Biochemist: What makes this patch of the target, a universal stress protein from Carnobacteriaceae, awkward for an antibody? I see a loop rich in methionine and leucine, which wants greasy partners. Around it sit lysines, arginines and glutamates, which want matched charges or hydrogen bonds.

Structural biologist: That is the problem: a binder has to serve both kinds of surface at once. Keep in mind that every structure here is modelled, and every verdict on binding comes from a computed estimate of the interface, not from an experiment.

Biochemist: Here are the sequences, numbered sequentially along each chain.
Target, universal stress protein: MTLGIQQYKHIMVAVDGSDESISALNKAIETAKRNDADLLIVHVVDNRAYTMGVASFDIEASEEETNVMNIALETYQKQAVDQGVKKVMTELVSGSPKELLAKTLPADYQIDLILCGQSGMNRMERLMMGSVSQYIIRFAPCDVLIIRSQESDIKND
Starting antibody, heavy and light variable domains: VH: QVQLVQSGAEVKKPGASVKVSCKASGYTFTEYVMHWVRQAPGQGLEWMGWINMDSGKTNFAQIFQGRVTLTRDTSISTAYMDLNRLKSDDTAVYYCARQDRGPGGFSGNAMSVWGAGTTVTVSS VL: DIQMTQSPSSLSASVGDRVTITCQASQDIYFFLNWYQQQPGKAPKLLIYDLDTLHTGVPSRFSGSGSGTDFTFTISSLQPEDIGTYYCQQHDSGFTFGGGTKLEIK

Structural biologist: In the starting model, the heavy chain covers the loop around the target's Glu125, Leu127 and Met128. The light chain sets Tyr30, Phe31 and Phe32 against the target's helices, near Lys98, Tyr135 and Arg138, while its Asp92 pairs with Arg48 and Lys98.

Biochemist: Take the first candidate: isoleucine in place of Asn109, in heavy CDR-H3. The asparagine only grazes the target's Met128, Met129 and Gln134.

Structural biologist: The predicted binding is about the same, so the starting design stays the best. Ile109 rests against Met128. Greasy contact suits a methionine, but here it seems to add little.

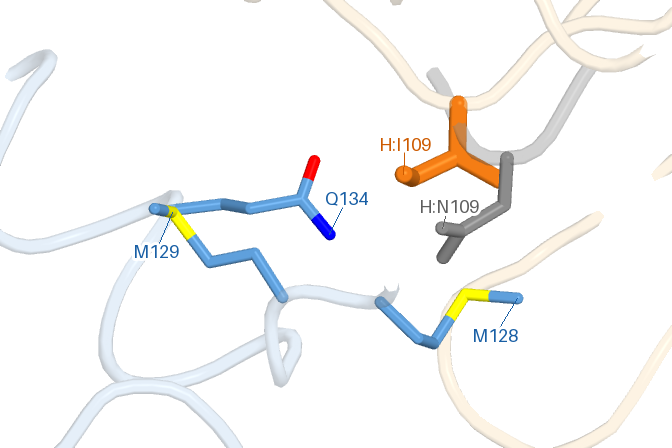
Heavy-chain isoleucine in place of Asn109 (orange, with the old side chain in gray) near the target's Met128, Met129 and Gln134 (blue). Throughout, dashed lines are the polar contacts of just the one model drawn; the description keeps to bonds found in a majority of the models.

Biochemist: Next, methionine in place of Trp50 in heavy CDR-H2. The tryptophan lies against the target's Glu125 and Met128.

Structural biologist: This candidate is predicted to bind more tightly, and becomes the best design so far. Met50 contacts Met124 and Met128, and heavy Val33 and Asn52 now reach Met124 too. Asn52 also trades its hydrogen bond with the Glu125 side chain for one to that residue's backbone. A smaller, flexible side chain probably lets the heavy chain fit the methionines more closely.

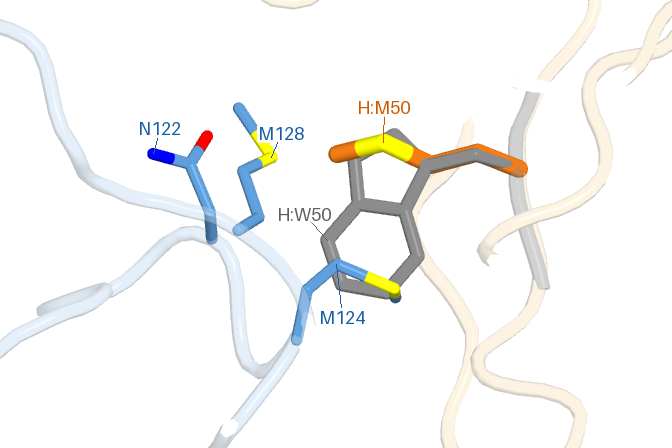
Heavy-chain methionine in place of Trp50, with the old binder laid onto the new pose, near the target's Asn122, Met124 and Met128.

Biochemist: With Met50 in place, consider asparagine for Pro103 in heavy CDR-H3. The proline has no lasting contact with the target.

Structural biologist: It performs about equally in silico, and the best design is unchanged. Asn103 finds no lasting partner either, which fits the flat result.

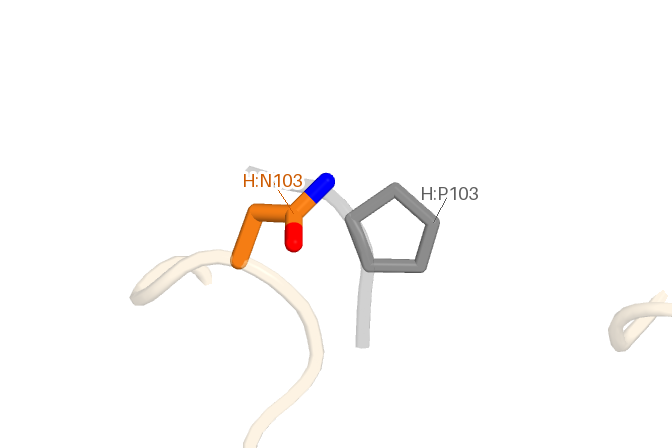
Heavy-chain asparagine in place of Pro103, with no target residue close enough to be drawn.

Biochemist: Now the light chain: alanine in place of Asp92 in CDR-L3. The aspartate forms a salt bridge with the target's Lys98 and hydrogen bonds to Ser131 through both its side chain and its backbone.

Structural biologist: The alanine version is a far poorer predicted binder, and is dropped. The model no longer places the complex reliably, so its new contacts can't be read. Alanine has neither the charge for Lys98 nor a polar side chain for Ser131, which is the likely cause.

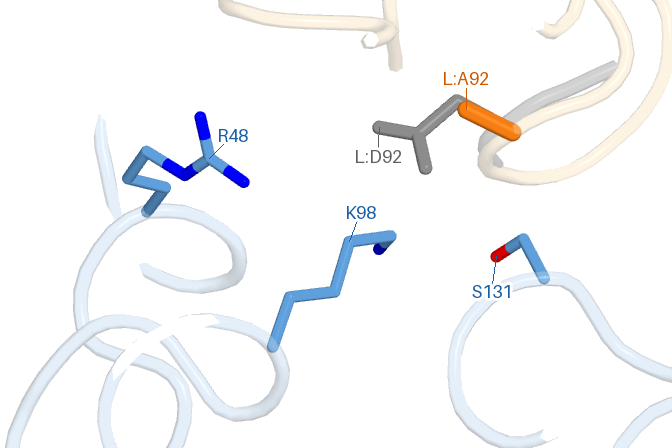
Light-chain alanine in place of Asp92, with the variant laid onto the earlier design's pose, near the target's Arg48, Lys98 and Ser131.

Biochemist: Two heavy-chain mutations together: arginine in place of Asn52 in CDR-H2, and lysine in place of Arg101 in CDR-H3. Asn52 touches the target's Met124 and Leu127 and hydrogen-bonds to the Glu125 backbone. Arg101 just brushes Arg126 and Leu127.

Structural biologist: The pair underperforms in silico, so neither is kept. Arg52 now lies along Glu125 but loses the backbone hydrogen bond, and Lys101 touches nothing steadily. Heavy Phe106 also loses Leu127 and Met128. The bulkier arginine may disturb the neighboring fit, though the two mutations aren't separated.

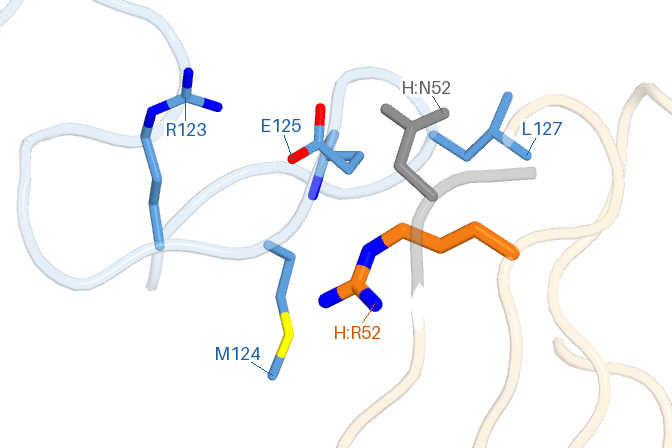
Heavy-chain arginine in place of Asn52 near the target's Arg123, Met124, Glu125 and Leu127.

Biochemist: In light CDR-L1, isoleucine replaces Phe31 and valine replaces Phe32. Phe31 sits against the target's Tyr135, Arg138 and Phe139; Phe32 meets Lys98, Ser131, Gln134 and Tyr135.

Structural biologist: This candidate is predicted to bind far more weakly and isn't carried forward. Its placement is too uncertain to read contacts from. The likely loss is broad aromatic surface, but the pair can't say which phenylalanine matters more.

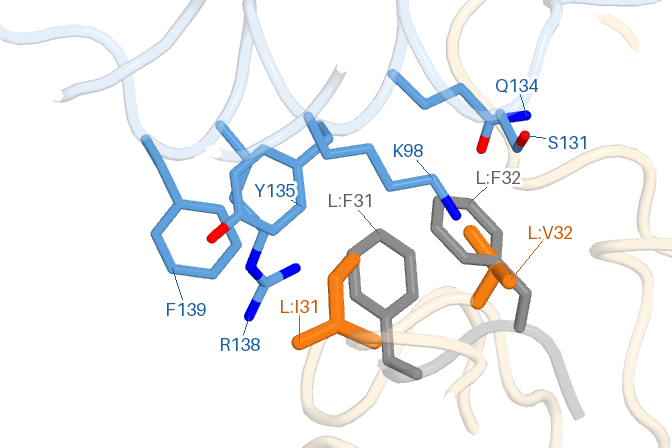
Light-chain isoleucine in place of Phe31 and valine in place of Phe32, near the target's Lys98, Ser131, Gln134, Tyr135, Arg138 and Phe139.

Biochemist: A triple: in heavy CDR-H3, glutamate for Arg101 and tyrosine for Phe106; in light CDR-L3, tyrosine for His91. Phe106 touches the target's Gln118, Leu127, Met128 and Met129. Arg101 only skims Arg126 and Leu127, and His91 only skims Ser131 and Gln134.

Structural biologist: It is a poorer predicted binder, so the best design stands. Tyr106 keeps only Met129, Glu101 has no steady partner, and Tyr91 merely brushes Gln134. Heavy Asn52 and Asn109 each lose a hydrogen bond to the target's backbone. Tyrosine's added hydroxyl may sit poorly among greasy residues, but the three mutations share the blame.

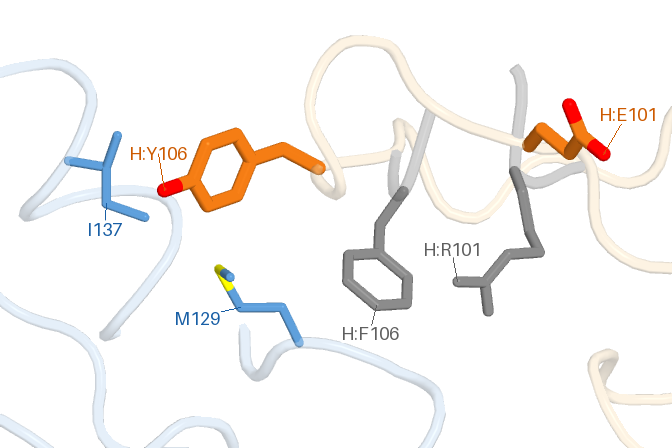
Heavy-chain tyrosine in place of Phe106 and glutamate in place of Arg101, with the old binder laid onto the new pose, near the target's Met129 and Ile137.

Biochemist: Then serine in place of Thr30 in heavy CDR-H1, with proline in place of Met53 in CDR-H2. Both old residues lightly touch the target's Leu127.

Structural biologist: The pair outperforms in silico and is the best design so far. Ser30 and Pro53 still make only light contact with Leu127. Nearby, heavy Asn52 and Ser55 now hydrogen-bond to Glu125, and Asn52 switches from the Glu125 backbone to that of Met124. Proline's rigidity may help to set the loop, but the contacts don't settle it, nor do they divide the credit.

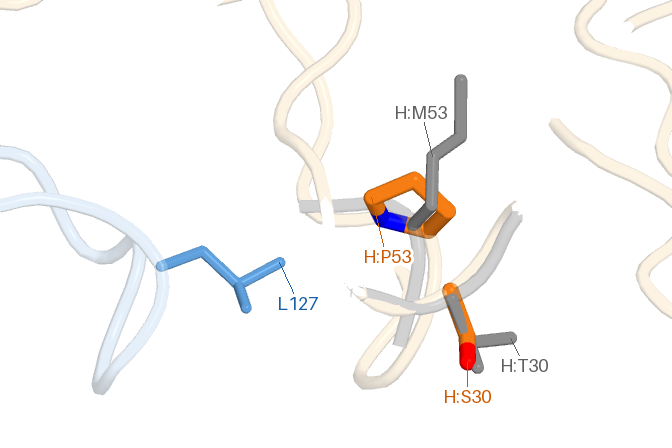
Heavy-chain serine in place of Thr30 and proline in place of Met53, near the target's Leu127.

Biochemist: Building on that, glycine replaces Lys57 in heavy CDR-H2, asparagine replaces Pro103 in CDR-H3, and asparagine replaces His91 in light CDR-L3. Lys57 forms salt bridges with the target's Asp19 and Glu125. Pro103 has no steady contact, and His91 lightly touches Ser131 and Gln134.

Structural biologist: This triple is a better predicted binder, and all three mutations are carried forward. Gly57 just brushes Arg123 and Met124, Asn103 hydrogen-bonds to Arg148, and light Asn91 grazes Ser131. Heavy Asn52 returns to the Glu125 backbone, and light Phe31 regains Gln134 and Tyr135. The contacts don't show why losing the lysine's salt bridges is tolerated. Asn103 alone made no difference in the earlier background, so no single mutation earns the credit.

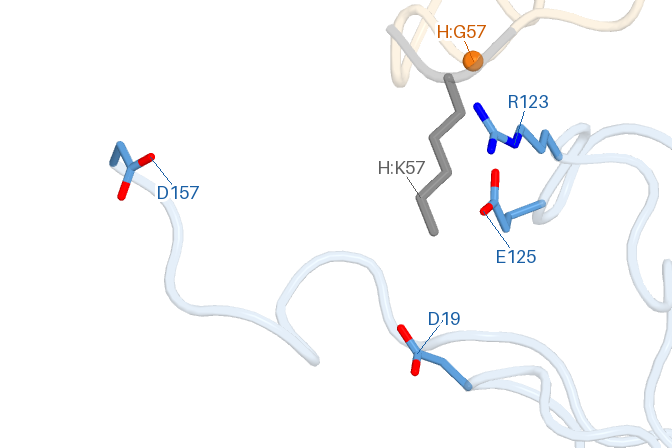
Heavy-chain glycine in place of Lys57 near the target's Asp19, Arg123, Glu125 and Asp157.

Biochemist: Asparagine in place of Gln99 in heavy CDR-H3 shortens a side chain that only skims the target's Leu127 and Met128.

Structural biologist: The prediction hardly moves, and the best design stays. Asn99 still brushes Met128. So slight a contact probably has little to lose.

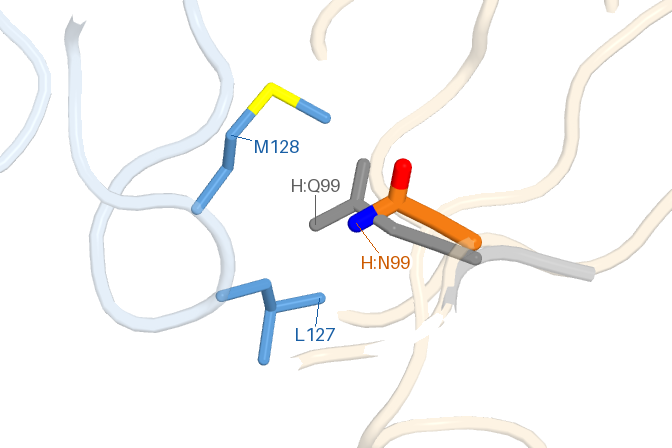
Heavy-chain asparagine in place of Gln99 near the target's Leu127 and Met128.

Biochemist: Another triple: in heavy CDR-H1, glutamine for Ser30 and leucine for Val33; in light CDR-L1, isoleucine for Phe31. Ser30 lightly touches the target's Leu127. Val33 fits against Met124, Leu127 and Met128, and Phe31 against Gln134, Tyr135, Arg138 and Phe139.

Structural biologist: It is predicted to bind far more weakly and is set aside. The pose isn't dependable enough to give new contacts. Extra bulk at position 33 and a lost aromatic ring at 31 are both plausible causes, and nothing here separates them.

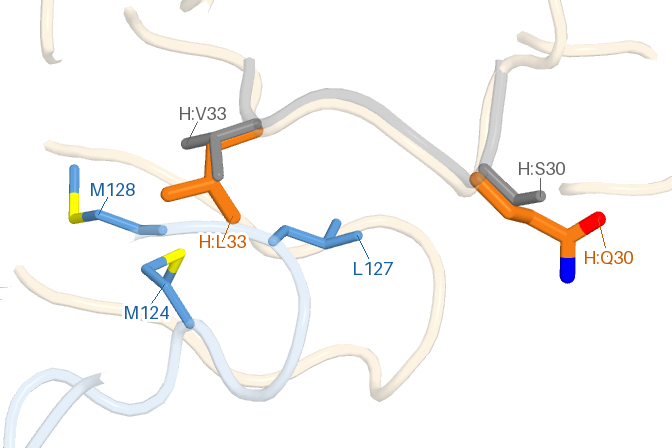
Heavy-chain leucine in place of Val33 and glutamine in place of Ser30, with the variant laid onto the earlier design's pose, near the target's Met124, Leu127 and Met128.

Biochemist: Back to heavy Asn52, which touches the target's Met124 and Leu127 and hydrogen-bonds to the Glu125 backbone. Aspartate replaces it, and lysine replaces Ser107 in CDR-H3, which just grazes Gln134.

Structural biologist: The pair badly underperforms in silico, so the best design is unchanged. Asp52 keeps Leu127 but loses Met124 and the hydrogen bond, and Lys107 finds no steady contact. Heavy Asp54 gains a salt bridge with Arg126, evidently without rescuing the design. A negative charge near Glu125 is a likely problem, though Lys107 may contribute.

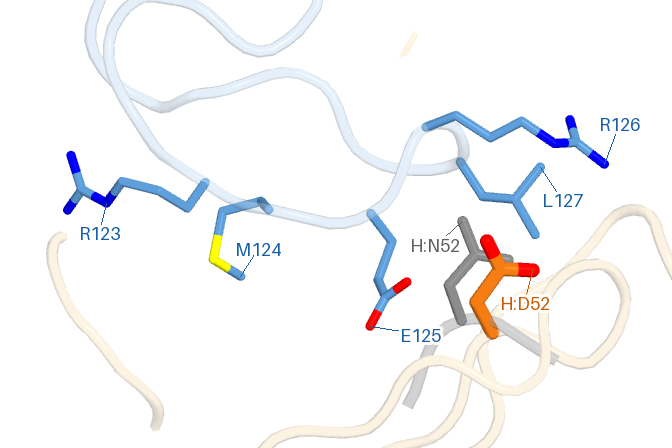
Heavy-chain aspartate in place of Asn52 near the target's Arg123, Met124, Glu125, Arg126 and Leu127.

Biochemist: Lysine in place of Thr58, in heavy CDR-H2. The threonine makes slight contact with the target's Arg123 and Met124.

Structural biologist: Predicted binding is essentially level, and the mutation isn't kept. Lys58 does form a salt bridge with Asp157, as opposite charges should, but the estimate gains nothing clear from it.

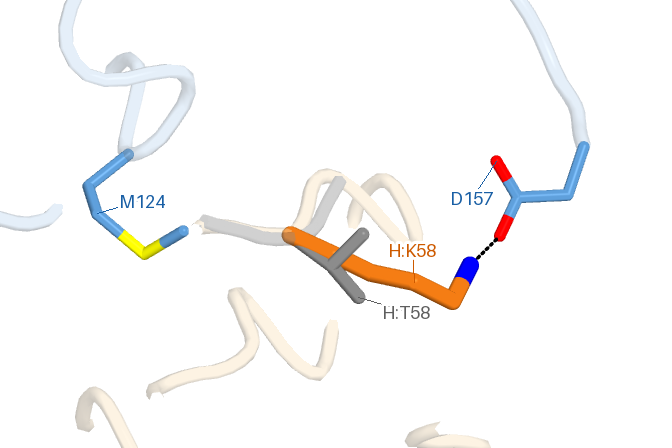
Heavy-chain lysine in place of Thr58 near the target's Met124 and Asp157.

Biochemist: Now glycine alone in place of heavy Asn52, removing the side chain that reaches Met124, Leu127 and the Glu125 backbone.

Structural biologist: It is a far poorer predicted binder, and is rejected. Gly52 only brushes Leu127. With no side chain, it can offer neither the hydrogen bond nor the packing, and here no second mutation clouds the reading.

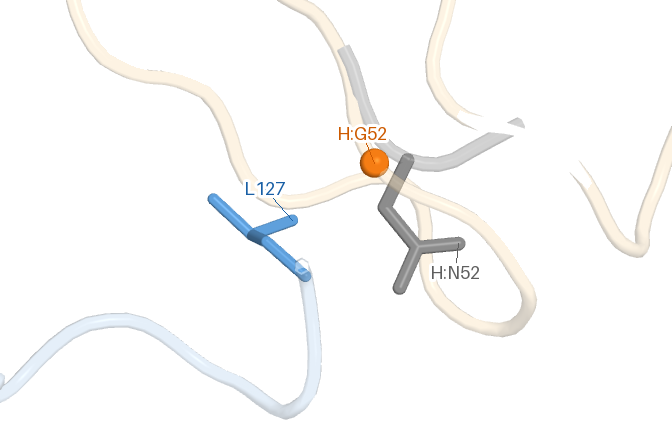
Heavy-chain glycine in place of Asn52, with the old binder laid onto the new pose, near the target's Leu127.

Biochemist: The same cut at heavy Val33 in CDR-H1: glycine replaces a valine that lies against the target's Met124, Leu127 and Met128.

Structural biologist: This one is also predicted to bind far more weakly, so Val33 stays. Gly33 barely reaches Met124 and Leu127 and loses Met128. The missing greasy side chain is the likely reason.

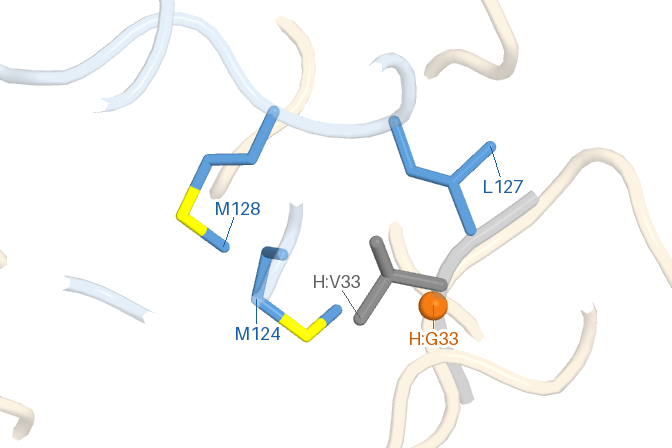
Heavy-chain glycine in place of Val33 near the target's Met124, Leu127 and Met128.

Biochemist: Valine in place of light Leu33, in CDR-L1. The leucine has no steady contact with the target.

Structural biologist: The two are about equal as predicted binders, and the best design holds. Val33 makes no steady contact either, and one modest greasy residue has replaced another.

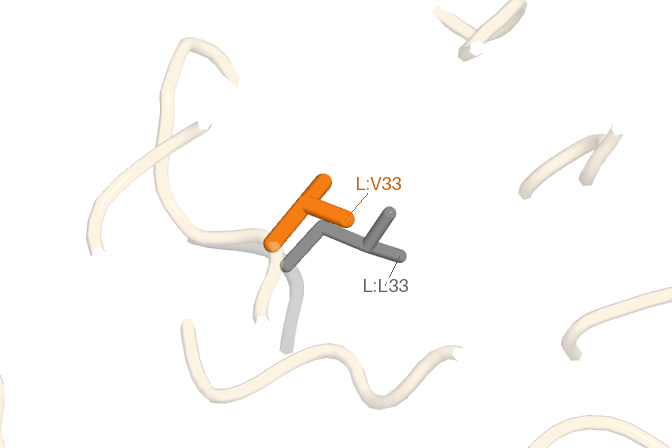
Light-chain valine in place of Leu33, with no target residue close enough to be drawn.

Biochemist: Isoleucine in place of heavy Asn52 asks whether greasy contact is enough there. The asparagine touches Met124 and Leu127 and hydrogen-bonds to the Glu125 backbone.

Structural biologist: This candidate is predicted to bind far more weakly, and is not kept. Ile52 does touch Met124, Glu125 and Leu127, but its side chain can't hydrogen-bond. Heavy Val33 and Met50 also lose Met124. Packing alone appears not to replace the asparagine.

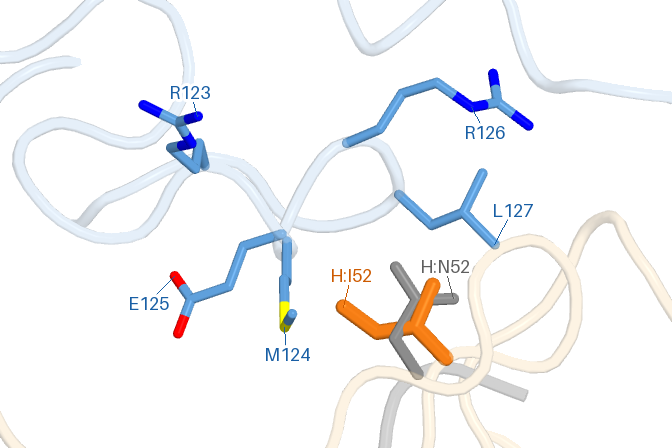
Heavy-chain isoleucine in place of Asn52 near the target's Arg123, Met124, Glu125, Arg126 and Leu127.

Biochemist: So which design ends up as the best?

Structural biologist: The one carrying heavy Ser30, Met50, Pro53, Gly57 and Asn103, with light Asn91. It is predicted to bind far more tightly than the starting antibody, and its modelled interface is confident.
Best design, heavy and light variable domains: VH: QVQLVQSGAEVKKPGASVKVSCKASGYTFSEYVMHWVRQAPGQGLEWMGMINPDSGGTNFAQIFQGRVTLTRDTSISTAYMDLNRLKSDDTAVYYCARQDRGNGGFSGNAMSVWGAGTTVTVSS VL: DIQMTQSPSSLSASVGDRVTITCQASQDIYFFLNWYQQQPGKAPKLLIYDLDTLHTGVPSRFSGSGSGTDFTFTISSLQPEDIGTYYCQQNDSGFTFGGGTKLEIK

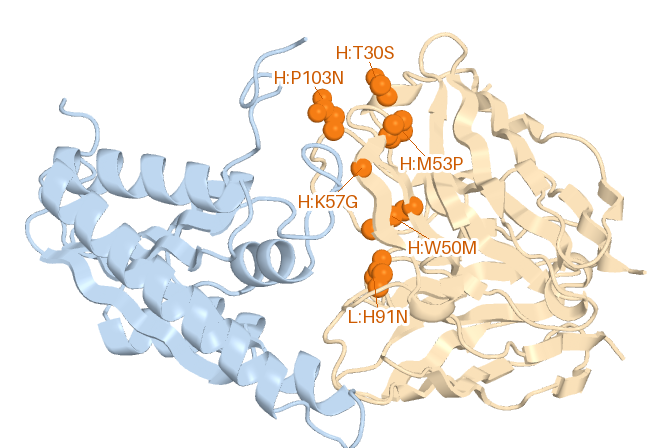
The whole final complex, with the target in pale blue, the binder in pale orange, and the side chains that differ from the start as orange spheres.

Biochemist: What does this target want from a binder?

Structural biologist: For the methionine-rich loop, the predictions favor compact, greasy heavy-chain residues: valine at 33 and methionine rather than tryptophan at 50. Glycine at 33 is clearly costly, while leucine there was only tried in a losing triple. Phenylalanine at 106 also looks worth keeping, though tyrosine was never tested alone.

Biochemist: And the polar positions?

Structural biologist: Heavy 52 favors asparagine, which combines contact with Met124 and Leu127 and a hydrogen bond to the Glu125 backbone. Glycine and isoleucine each fail alone, and arginine and aspartate fail in pairs. Light 92 favors aspartate, to meet Lys98 and Ser131. Light 31 and 32 appear to want aromatic rings against the helices, though their separate shares are unknown.

Biochemist: What should a designer avoid?

Structural biologist: Avoid trimming those central side chains, or placing a negative charge beside Glu125. Don't count on an added salt bridge at the edge, either: Lys58 gained one without clear benefit, and the design that lost Lys57 still improved, though alongside other mutations. Heavy 99, 109 and 58 and light 33 tolerated the single changes tried, so the predictions give less reason to focus there.